# Mutational analysis of a minibinder against a polyketide cyclase

The target was a polyketide cyclase from Actinomycetota, or possibly one domain of it. Its binding site lay mostly on β-strands and mixed hydrophobic with polar and charged side chains.

Target sequence: MGSRPLHYRFTVVVSGSTPDVSFEPREFVERYVAAWNGCDTDAMAQLITDDIVWADPALPGPARGIPAVREFMRTSCRAFPDLHFGEPDPPTLALTGDLVLWAWYMEGTHRGPIDPPGFRATGRTMRVEGVDQWTMRDDRIARYRAFYDMNDVARQLGIVPAPGSRAERGMVALQRLQARLSRR

Starting minibinder, 66 residues: MSTLEFLAEASVSSAEENGSVNVKVPRAQAEAFIRFVREVARRAGLRIRIRVDGDTVEVEIYRRRR

The two are predicted to dock like this:
């Protein structure tokens, strides 16, 4: 008997047809996390399809194709050389058909530029939680969508003001002035 | 926003794309998850069905047929 005692706190639910090819979701998640935590774009390229569509709150539009995803990873790892993805305790992984929902946290220190658009390193740390939605094809991610609060990340980094801060009040005042000047 | 709120948003998004989704959560997390799913699903015009099975709770999110 094979020993495969993956204990999901989420019960894995496969809706629709069972895949003909063995897909091991815990092993896949481990490879995915290792790729990000090592900033290993070659490893990531093995986990995604050639026609990947990668939607992320940090991107103005989806990254399409492996080269675009590699560039997104390189940019992210440049900004946060210590970028670390982990899983909540208990871990959360849900499957239905060809869909994976995976909960994570990420943390890092902003020690490099975020370029584009060109933000300088702030030296601040950030930690955010989120969920990935993966549509699988041939045991690879074909469509990717992350759900997390990028505005919260930006606030933690000091790129946008915290709610209720003096900087926020100044930004609101400028917005109100600009809105008045933009009206006829 | 908590992980359970994001899981609810991702679950409803999945149901919108696929017509339905089933998510099983540990009983300890179920009350909070269901609260978030009810609100997100309501805004999306989707329905939910809840089934308790021991230490897990299954939440089905689906579009009403016809």
């Amino acid at each position: 008997m094979g020993s495969r005692p993956l204990h999901y706190r989420f019960t894995v639910v496969v809706s629709g047809s069972t895949p003909d090819v063995s897909f091991e979701p815990r092993e896949f998640v481990e490879r995915y996390v290792a790729a990000w935590n090592g900033c290993d774009t070659d490893a990531m390229a093995q986990l995604i399809t050639d026609d990947i569509v990668w939607a992320d709150p940090a991107l103005p539009g989806p990254a399409r194709g492996i080269p675009a995803v590699r560039e997104f990873m390189r940019t992210s790892c440049r900004a946060f050389p210590d970028l670390h993805f982990g899983e909540p305790d208990p871990p959360t992984l849900a499957l239905t058909g060809d869909l994976v929902l995976w909960a994570w946290y990420m943390e890092g220190t902003h020690r490099g530029p975020i370029d584009p658009p060109g933000f300088r390193a702030t030296g601040r740390t950030m930690r955010v939680e989120g969920v990935d939605q993966w549509t699988m094809r041939d045991d690879r991610i074909a469509r990717y969508r992350a759900f997390y609060d990028m505005n919260d990340v930006a606030r933690q980094l000091g790129i946008v003001p915290a709610p209720g801060s003096r900087a926020e009040r100044g930004m609101v005042a400028l917005q109100r002035l600009q809105a008045r000047l933009s009206r006829r | 926003m908590s992980t359970l709120e994001f899981l609810a948003e991702a679950s409803v998004s999945s149901a919108e794309e696929n017509g339905s989704v089933n998510v099983k959560v540990p009983r300890a997390q179920a009350e909070a998850f269901i609260r978030f799913v009810r609100e997100v699903a309501r805004r999306a015009g989707l329905r939910i069905r809840i089934r308790v099975d021991g230490d897990t709770v299954e939440v089905e999110i689906y579009r009403r047929r016809r």

The binder met this site with its first helix and first strand. All structures and binding changes described here were predicted by computation, and none was observed experimentally. Each mutant was made from, and compared with, the best design so far, called the parent.

## 1. Phe6→Tyr, Ser13→Met, Ser14→Asn, Pro26→Phe

In the binder's first helix, Phe6 lay against target Gly130, Val131 and Phe147 through Asp149, while Ser13 and Ser14 hydrogen-bonded to target Arg145 and Gln133, respectively. Binder Pro26 touched target Arg9 and Phe10.

Placed in the parent, these mutations shifted predicted binding unfavorably and were dropped. No reliable pose emerged, although disruption of the serine hydrogen bonds may have contributed.

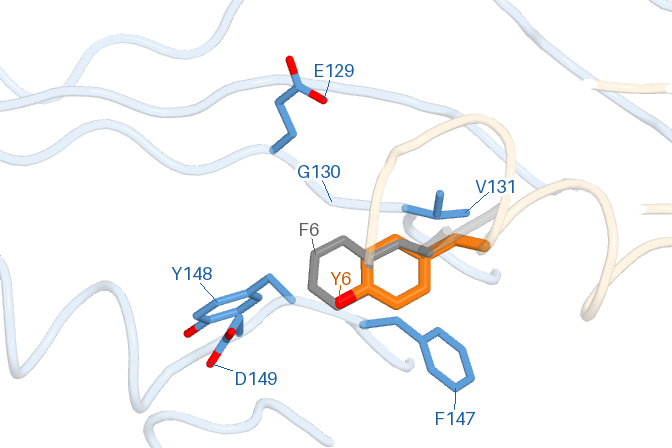
Phe6→Tyr is shown near target Val131 and Phe147, with the old side chain gray, the new one orange and target residues blue. Only one of the repeated predictions is pictured each time, with dashes for its possible hydrogen bonds; the description keeps to bonds found in a majority of the models.

## 2. Thr3→Trp, Ser11→Ala

In the same helix, Thr3 hydrogen-bonded to target Glu129, and Ser11 grazed target Leu101.

For predicted binding, the pair was beneficial, and this mutant became the parent. Trp3 covered target Pro88, Thr92, Ala103 and Glu129, with a backbone hydrogen bond to the last, whereas Ala11 remained peripheral. The broad indole ring probably buried more surface, though its effect was not isolated.

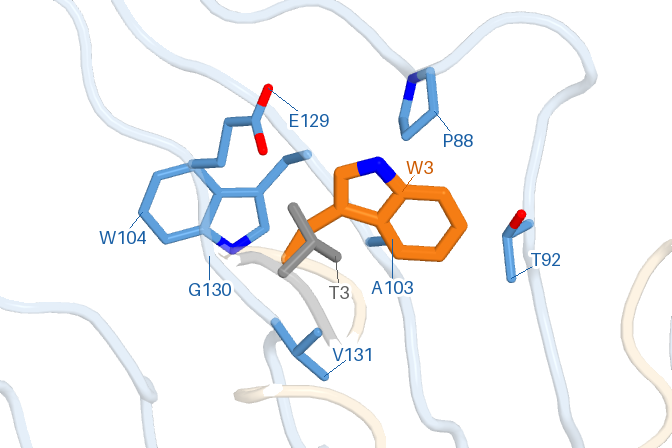
Thr3→Trp is shown with target Pro88, Thr92, Ala103 and Glu129.

## 3. Ser2→His, Trp3→Ser, Lys24→Thr, Asp53→Trp

Binder Trp3 occupied the patch around target Ala103, Ser2 brushed target Glu129, and Lys24 rested on target Phe10. Asp53, in the second strand, had no lasting contact.

The mutant was classified as strongly affinity-reducing in the model and discarded. It could not be placed with confidence, plausibly because serine could not replace the indole's packing.

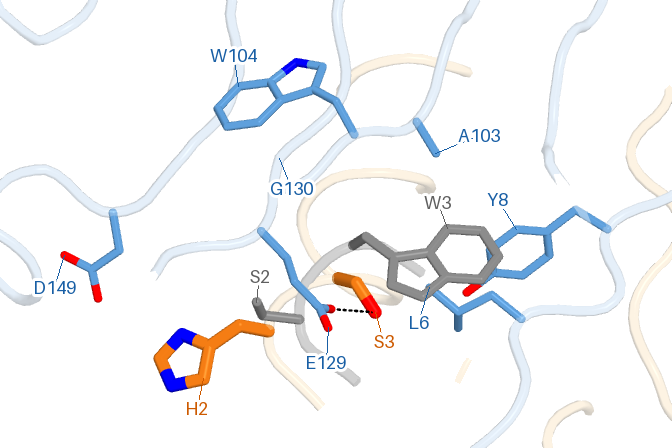
Trp3→Ser and Ser2→His are shown with target Ala103, Trp104 and Glu129.

## 4. Met1→Ser, Leu7→Val, Ser14→Gly, Val25→Arg

Binder Leu7 contacted target Leu101 and Val131, and Ser14 bonded to target Gln133. Binder Met1 and Val25 only skimmed target Glu129 and Phe10, respectively.

These mutations shifted computed binding sharply for the worse, and the parent was retained. The pose was uncertain. Valine may have fitted the hydrophobic patch poorly, while glycine removed a hydroxyl and could have loosened the helix.

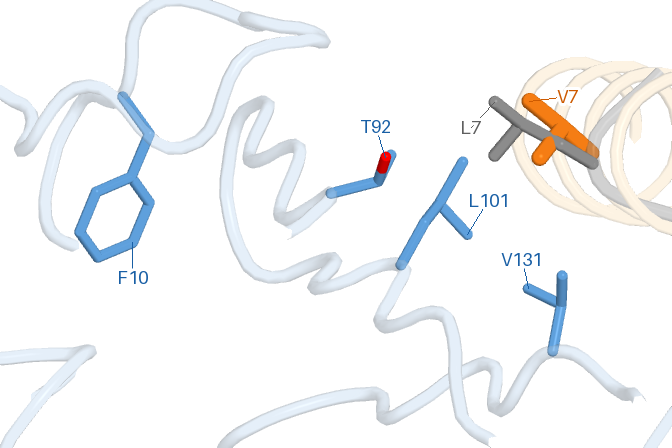
Leu7→Val is shown with target Thr92, Leu101 and Val131.

## 5. Ser13→Arg, Arg66→Ser

Binder Ser13 lightly touched target Gln133, Arg145 and Phe147, while the terminal Arg66 made no persistent contact.

As far as predicted binding went, the pair was highly detrimental and was rejected. No dependable pose was obtained, but repulsion between the new arginine and target Arg145 was a likely cause.

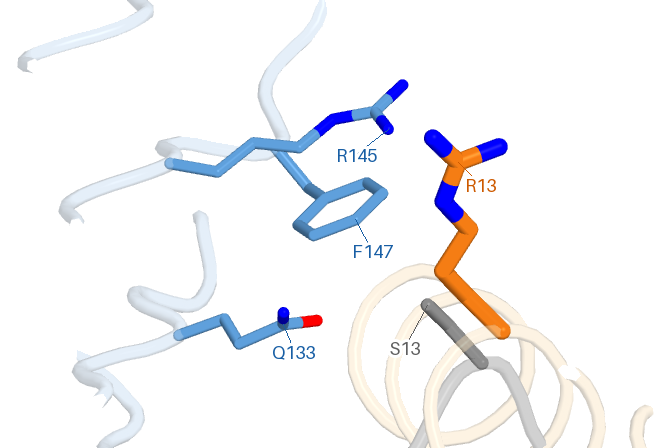
Ser13→Arg is shown with target Gln133, Arg145 and Phe147.

## 6. Lys24→Leu, Asp53→Asn

Lys24, in the binder's first strand, lay against target Phe10, and binder Asp53 had no steady partner.

The mutant was classed as roughly neutral in predicted affinity and was not adopted. Leu24 contacted target Thr11 and Val13 and formed a backbone hydrogen bond to the former, while Asn53 stayed unengaged. One set of contacts apparently replaced another of similar value.

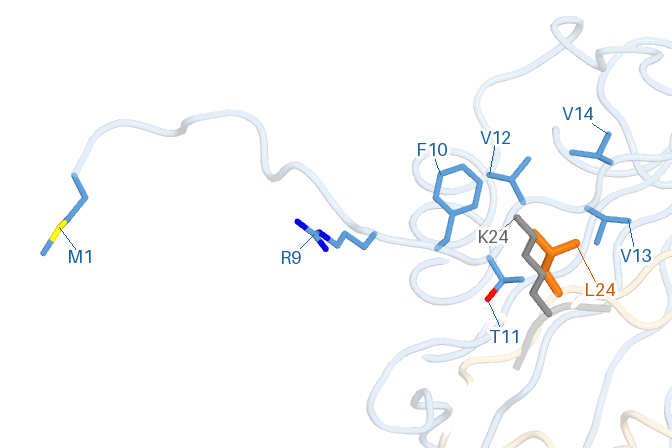
Lys24→Leu is shown with target Phe10, Thr11 and Val13.

## 7. Phe6→His, Ala11→Ile, Ser14→His, Val21→Arg

Binder Phe6 covered the patch around target Phe147, Ala11 grazed target Leu101, and Ser14 bonded to target Gln133. Val21, in the first strand, met target Val12 and Thr96.

Introduced together, the mutations caused a large unfavorable shift in modelled binding and were dropped. No pose was trustworthy. Placing polar or charged groups at two hydrophobic contacts may have been costly.

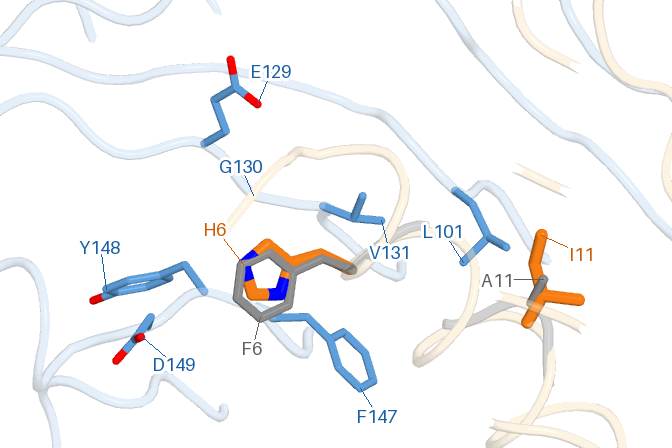
Phe6→His and Ala11→Ile are shown with target Leu101, Val131 and Phe147.

## 8. Leu7→Tyr, Asp55→Lys

Binder Leu7 sat against target Leu101 and Val131, whereas Asp55, in a binder loop, made no stable contact.

In terms of expected binding, this pair was severely detrimental, so the parent stood. The binder's placement was unresolved, but tyrosine was probably too bulky or polar for the space leucine had filled.

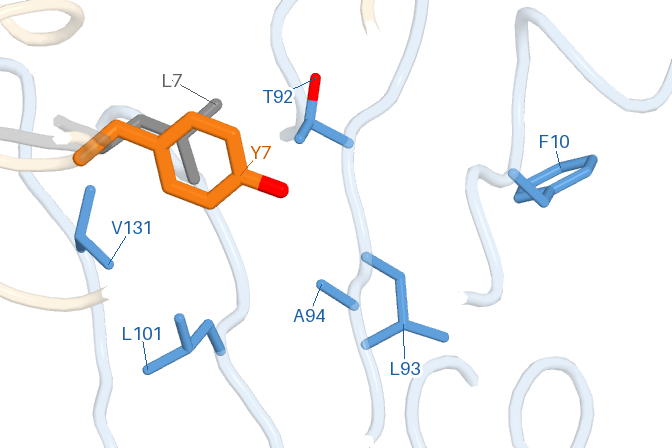
Leu7→Tyr is shown with target Thr92, Leu101 and Val131.

## 9. Met1→Tyr, Asn22→Tyr

Binder Met1 brushed target Glu129, and Asn22, in the first strand, shared a backbone-to-backbone hydrogen bond with target Val13.

The prediction classified this mutant as about affinity-neutral, and it was not kept. The binder moved, Tyr1 remained marginal, and Tyr22 held no steady contact. The lost bond was perhaps dispensable, or offset by the movement.

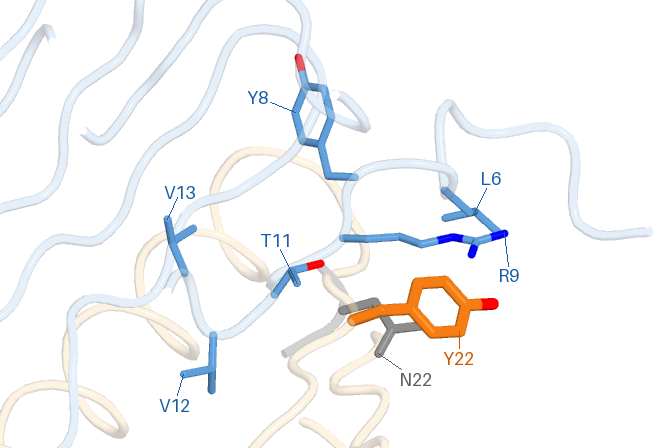
Asn22→Tyr is shown with target Thr11, Val12 and Val13.

## 10. Ser2→Arg, Phe6→Ile, Glu9→Met, Asp55→Thr

Binder Phe6 and Glu9 both leaned on target Phe147. Binder Ser2 grazed target Glu129, and binder Asp55 was unengaged.

In the parent, these mutations moved predicted binding in an unfavorable direction and were discarded. The pose changed, with binder Arg2 packing against target Glu129 and forming a salt bridge to target Asp152, and binder Glu17 hydrogen-bonding to target Gln133. However, Ile6 did not reach target Tyr148 or Asp149, and Met9 scarcely met target Phe147. The lost packing seemingly outweighed the polar gains.

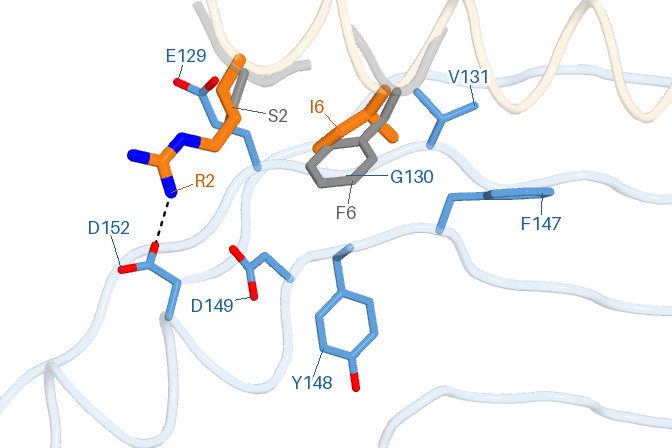
Phe6→Ile and Ser2→Arg are shown with target Glu129, Phe147 and Asp152.

## 11. Trp3→Phe, Val23→Asn

Binder Trp3 spanned target Pro88, Thr92, Ala103 and Glu129, while Val23, in the first strand, skimmed target Val12.

For computed binding, the mutations were strongly detrimental and were not retained. No convincing pose was found. The smaller ring may have underfilled the patch, or asparagine may have destabilized the binder's strand.

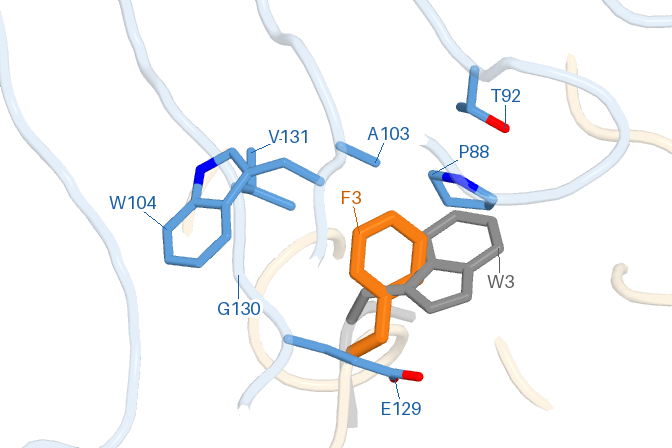
Trp3→Phe is overlaid on the parent's pose beside target Pro88, Thr92, Ala103 and Glu129.

## 12. Phe6→Leu, Leu7→Ile

These helix neighbors shared target Val131, with Phe6 extending to target Tyr148 and Asp149, and Leu7 to target Leu101.

The mutant fell into the affinity-reducing class by prediction and was dropped. Leu6 lost target Tyr148 and Asp149. Ile7 gained target Thr92, while binder Trp3 exchanged that contact for target Trp104 and lost its backbone bond to target Glu129. Shape, beyond hydrophobicity alone, appeared to matter.

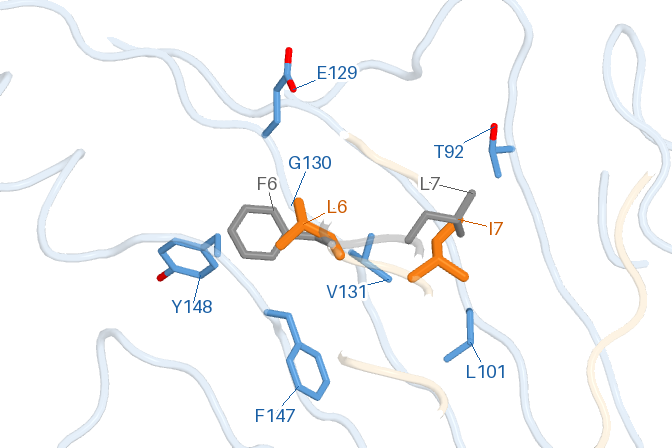
Phe6→Leu and Leu7→Ile are shown with target Thr92, Leu101, Val131 and Phe147.

## 13. Ser2→Tyr, Phe6→Tyr, Leu7→Gly, Ala11→Pro

Binder Phe6 and Leu7 packed around target Val131. Binder Ser2 and Ala11 lightly touched target Glu129 and Leu101, respectively.

Added to the parent, this set shifted predicted binding very unfavorably and was rejected. The pose was unreliable. Glycine and proline both tend to disrupt helices and may have undermined the main binding surface.

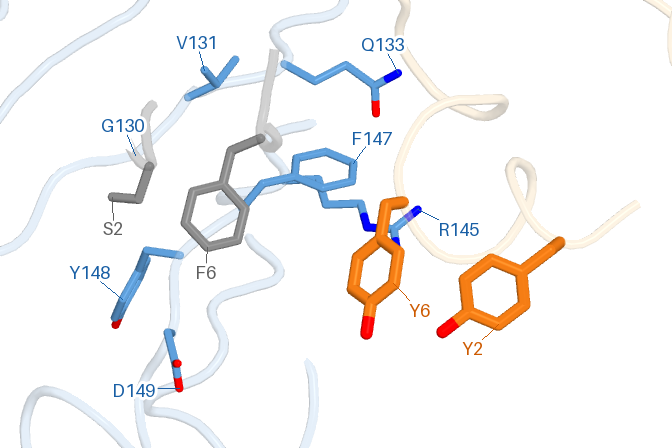
Phe6→Tyr and Ser2→Tyr are overlaid on the parent's pose beside target Val131, Phe147 and Asp149.

## 14. Ser13→Asp, Val21→Ile

Binder Ser13 made only glancing contact with target Gln133, Arg145 and Phe147, and Val21 rested on target Val12 and Thr96.

As far as modelled binding went, the pair was beneficial, and the mutant became the parent. Asp13 formed a salt bridge with target Arg145, hydrogen-bonded to target Gln133 and lay against target Phe147. Ile21 reached target Leu101. Charge complementarity would also fit the losses in mutants carrying methionine or arginine at position 13, although Ile21 may have shared the credit.

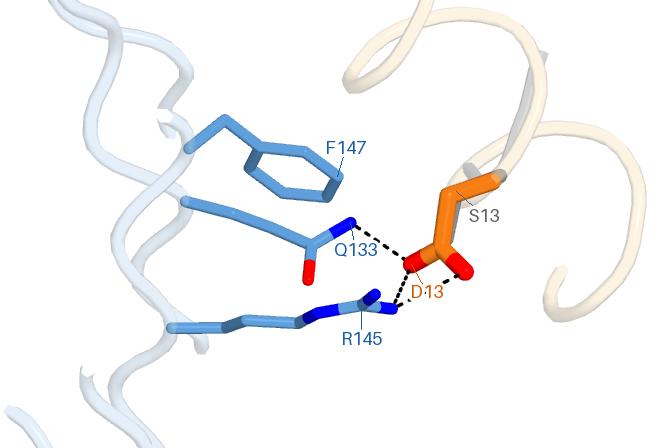
Ser13→Asp is shown with target Gln133, Arg145 and Phe147.

## 15. Ser2→Thr, Asn18→Ala, Asn22→Ala, Pro26→Ser

In the binder's helix, Ser2 grazed target Glu129 and Asn18 grazed target Leu99. In its first strand, Asn22 brushed target Val13, Ser15 and Thr96, and Pro26 sat on target Phe10.

The mutant was classified as strongly affinity-enhancing in the prediction and became the parent. Ala18 settled against target Thr96, binder Ser20 gained a backbone hydrogen bond to that residue, and binder Glu17 met target Leu99. Binder Thr2, Ala22 and Ser26 made only faint contacts. Smaller side chains may have allowed a closer approach, but no mutation was tested alone.

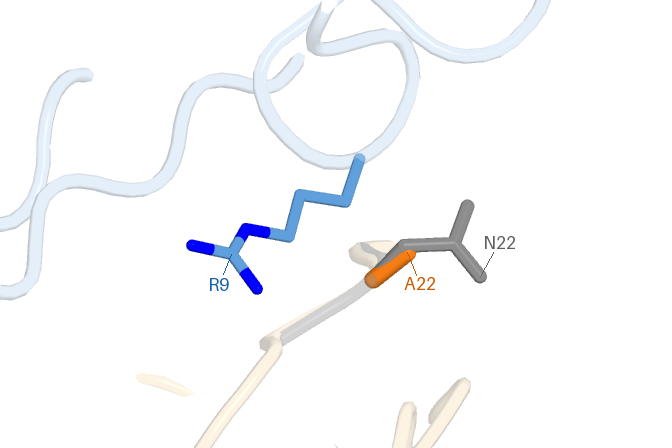
Asn22→Ala is shown near target Arg9, with the earlier binder superimposed on the mutant's pose.

## 16. Met1→Arg, Thr56→Tyr

Binder Met1 skimmed target Glu129, and Thr56, in the third strand, had no lasting contact.

Placed in the parent, the pair shifted expected binding unfavorably and was discarded. Arg1 grazed target Glu129 and Asp149, and Tyr56 grazed target Phe10. Binder Phe6 gained contact with target Glu129, but binder Ala18 lost target Thr96. These small changes did not clearly explain the result.

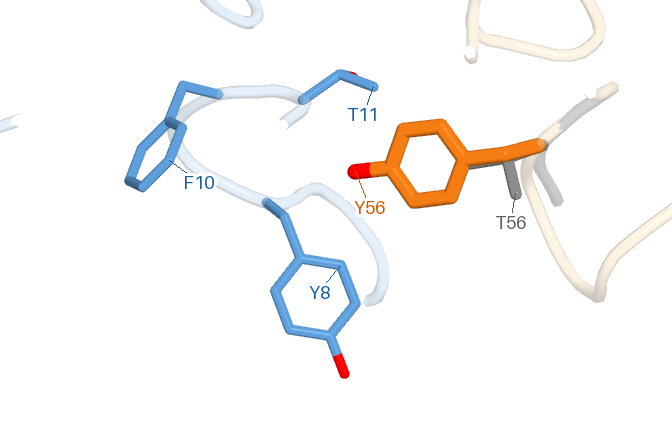
Thr56→Tyr is shown near target Tyr8, Phe10 and Thr11, with the earlier binder superimposed on the mutant's pose.

## Final design and the target's preferences

Mutant 15 was the best design, with a confidently modelled interface and far better predicted binding than the start. It carried Ser2→Thr, Thr3→Trp, Ser11→Ala, Ser13→Asp, Asn18→Ala, Val21→Ile, Asn22→Ala and Pro26→Ser.

Final sequence: MTWLEFLAEAAVDSAEEAGSIAVKVSRAQAEAFIRFVREVARRAGLRIRIRVDGDTVEVEIYRRRR

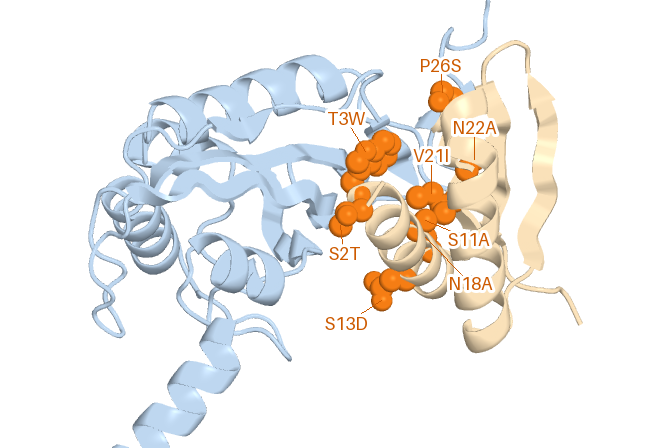
The final complex is shown with the target pale blue, the binder pale orange and side chains that differ from the start as orange spheres.

Because mutations came in groups, preferences at single positions remained inferences. The predictions favored a closely fitted hydrophobic face on the binder's first helix: tryptophan at 3 over target Pro88 and Ala103, phenylalanine at 6 reaching target Tyr148, and leucine at 7 against target Leu101 and Val131. Binder Glu9 and Ala10 completed the packing around target Phe147.

Farther along, they favored polar partners: aspartate at 13 for target Arg145, serine at 14 for target Gln133, and the unvaried glutamate at 17, which formed a salt bridge with target Arg143. Near target Thr96, the preferred arrangement combined a small alanine at 18, a backbone hydrogen bond at 20 and a hydrophobic isoleucine at 21.

The predictions disfavored mutants that replaced binder Trp3, Phe6, Leu7 or Ser14, even conservatively, put a positive charge opposite target Arg145, or introduced glycine or proline into the binding helix.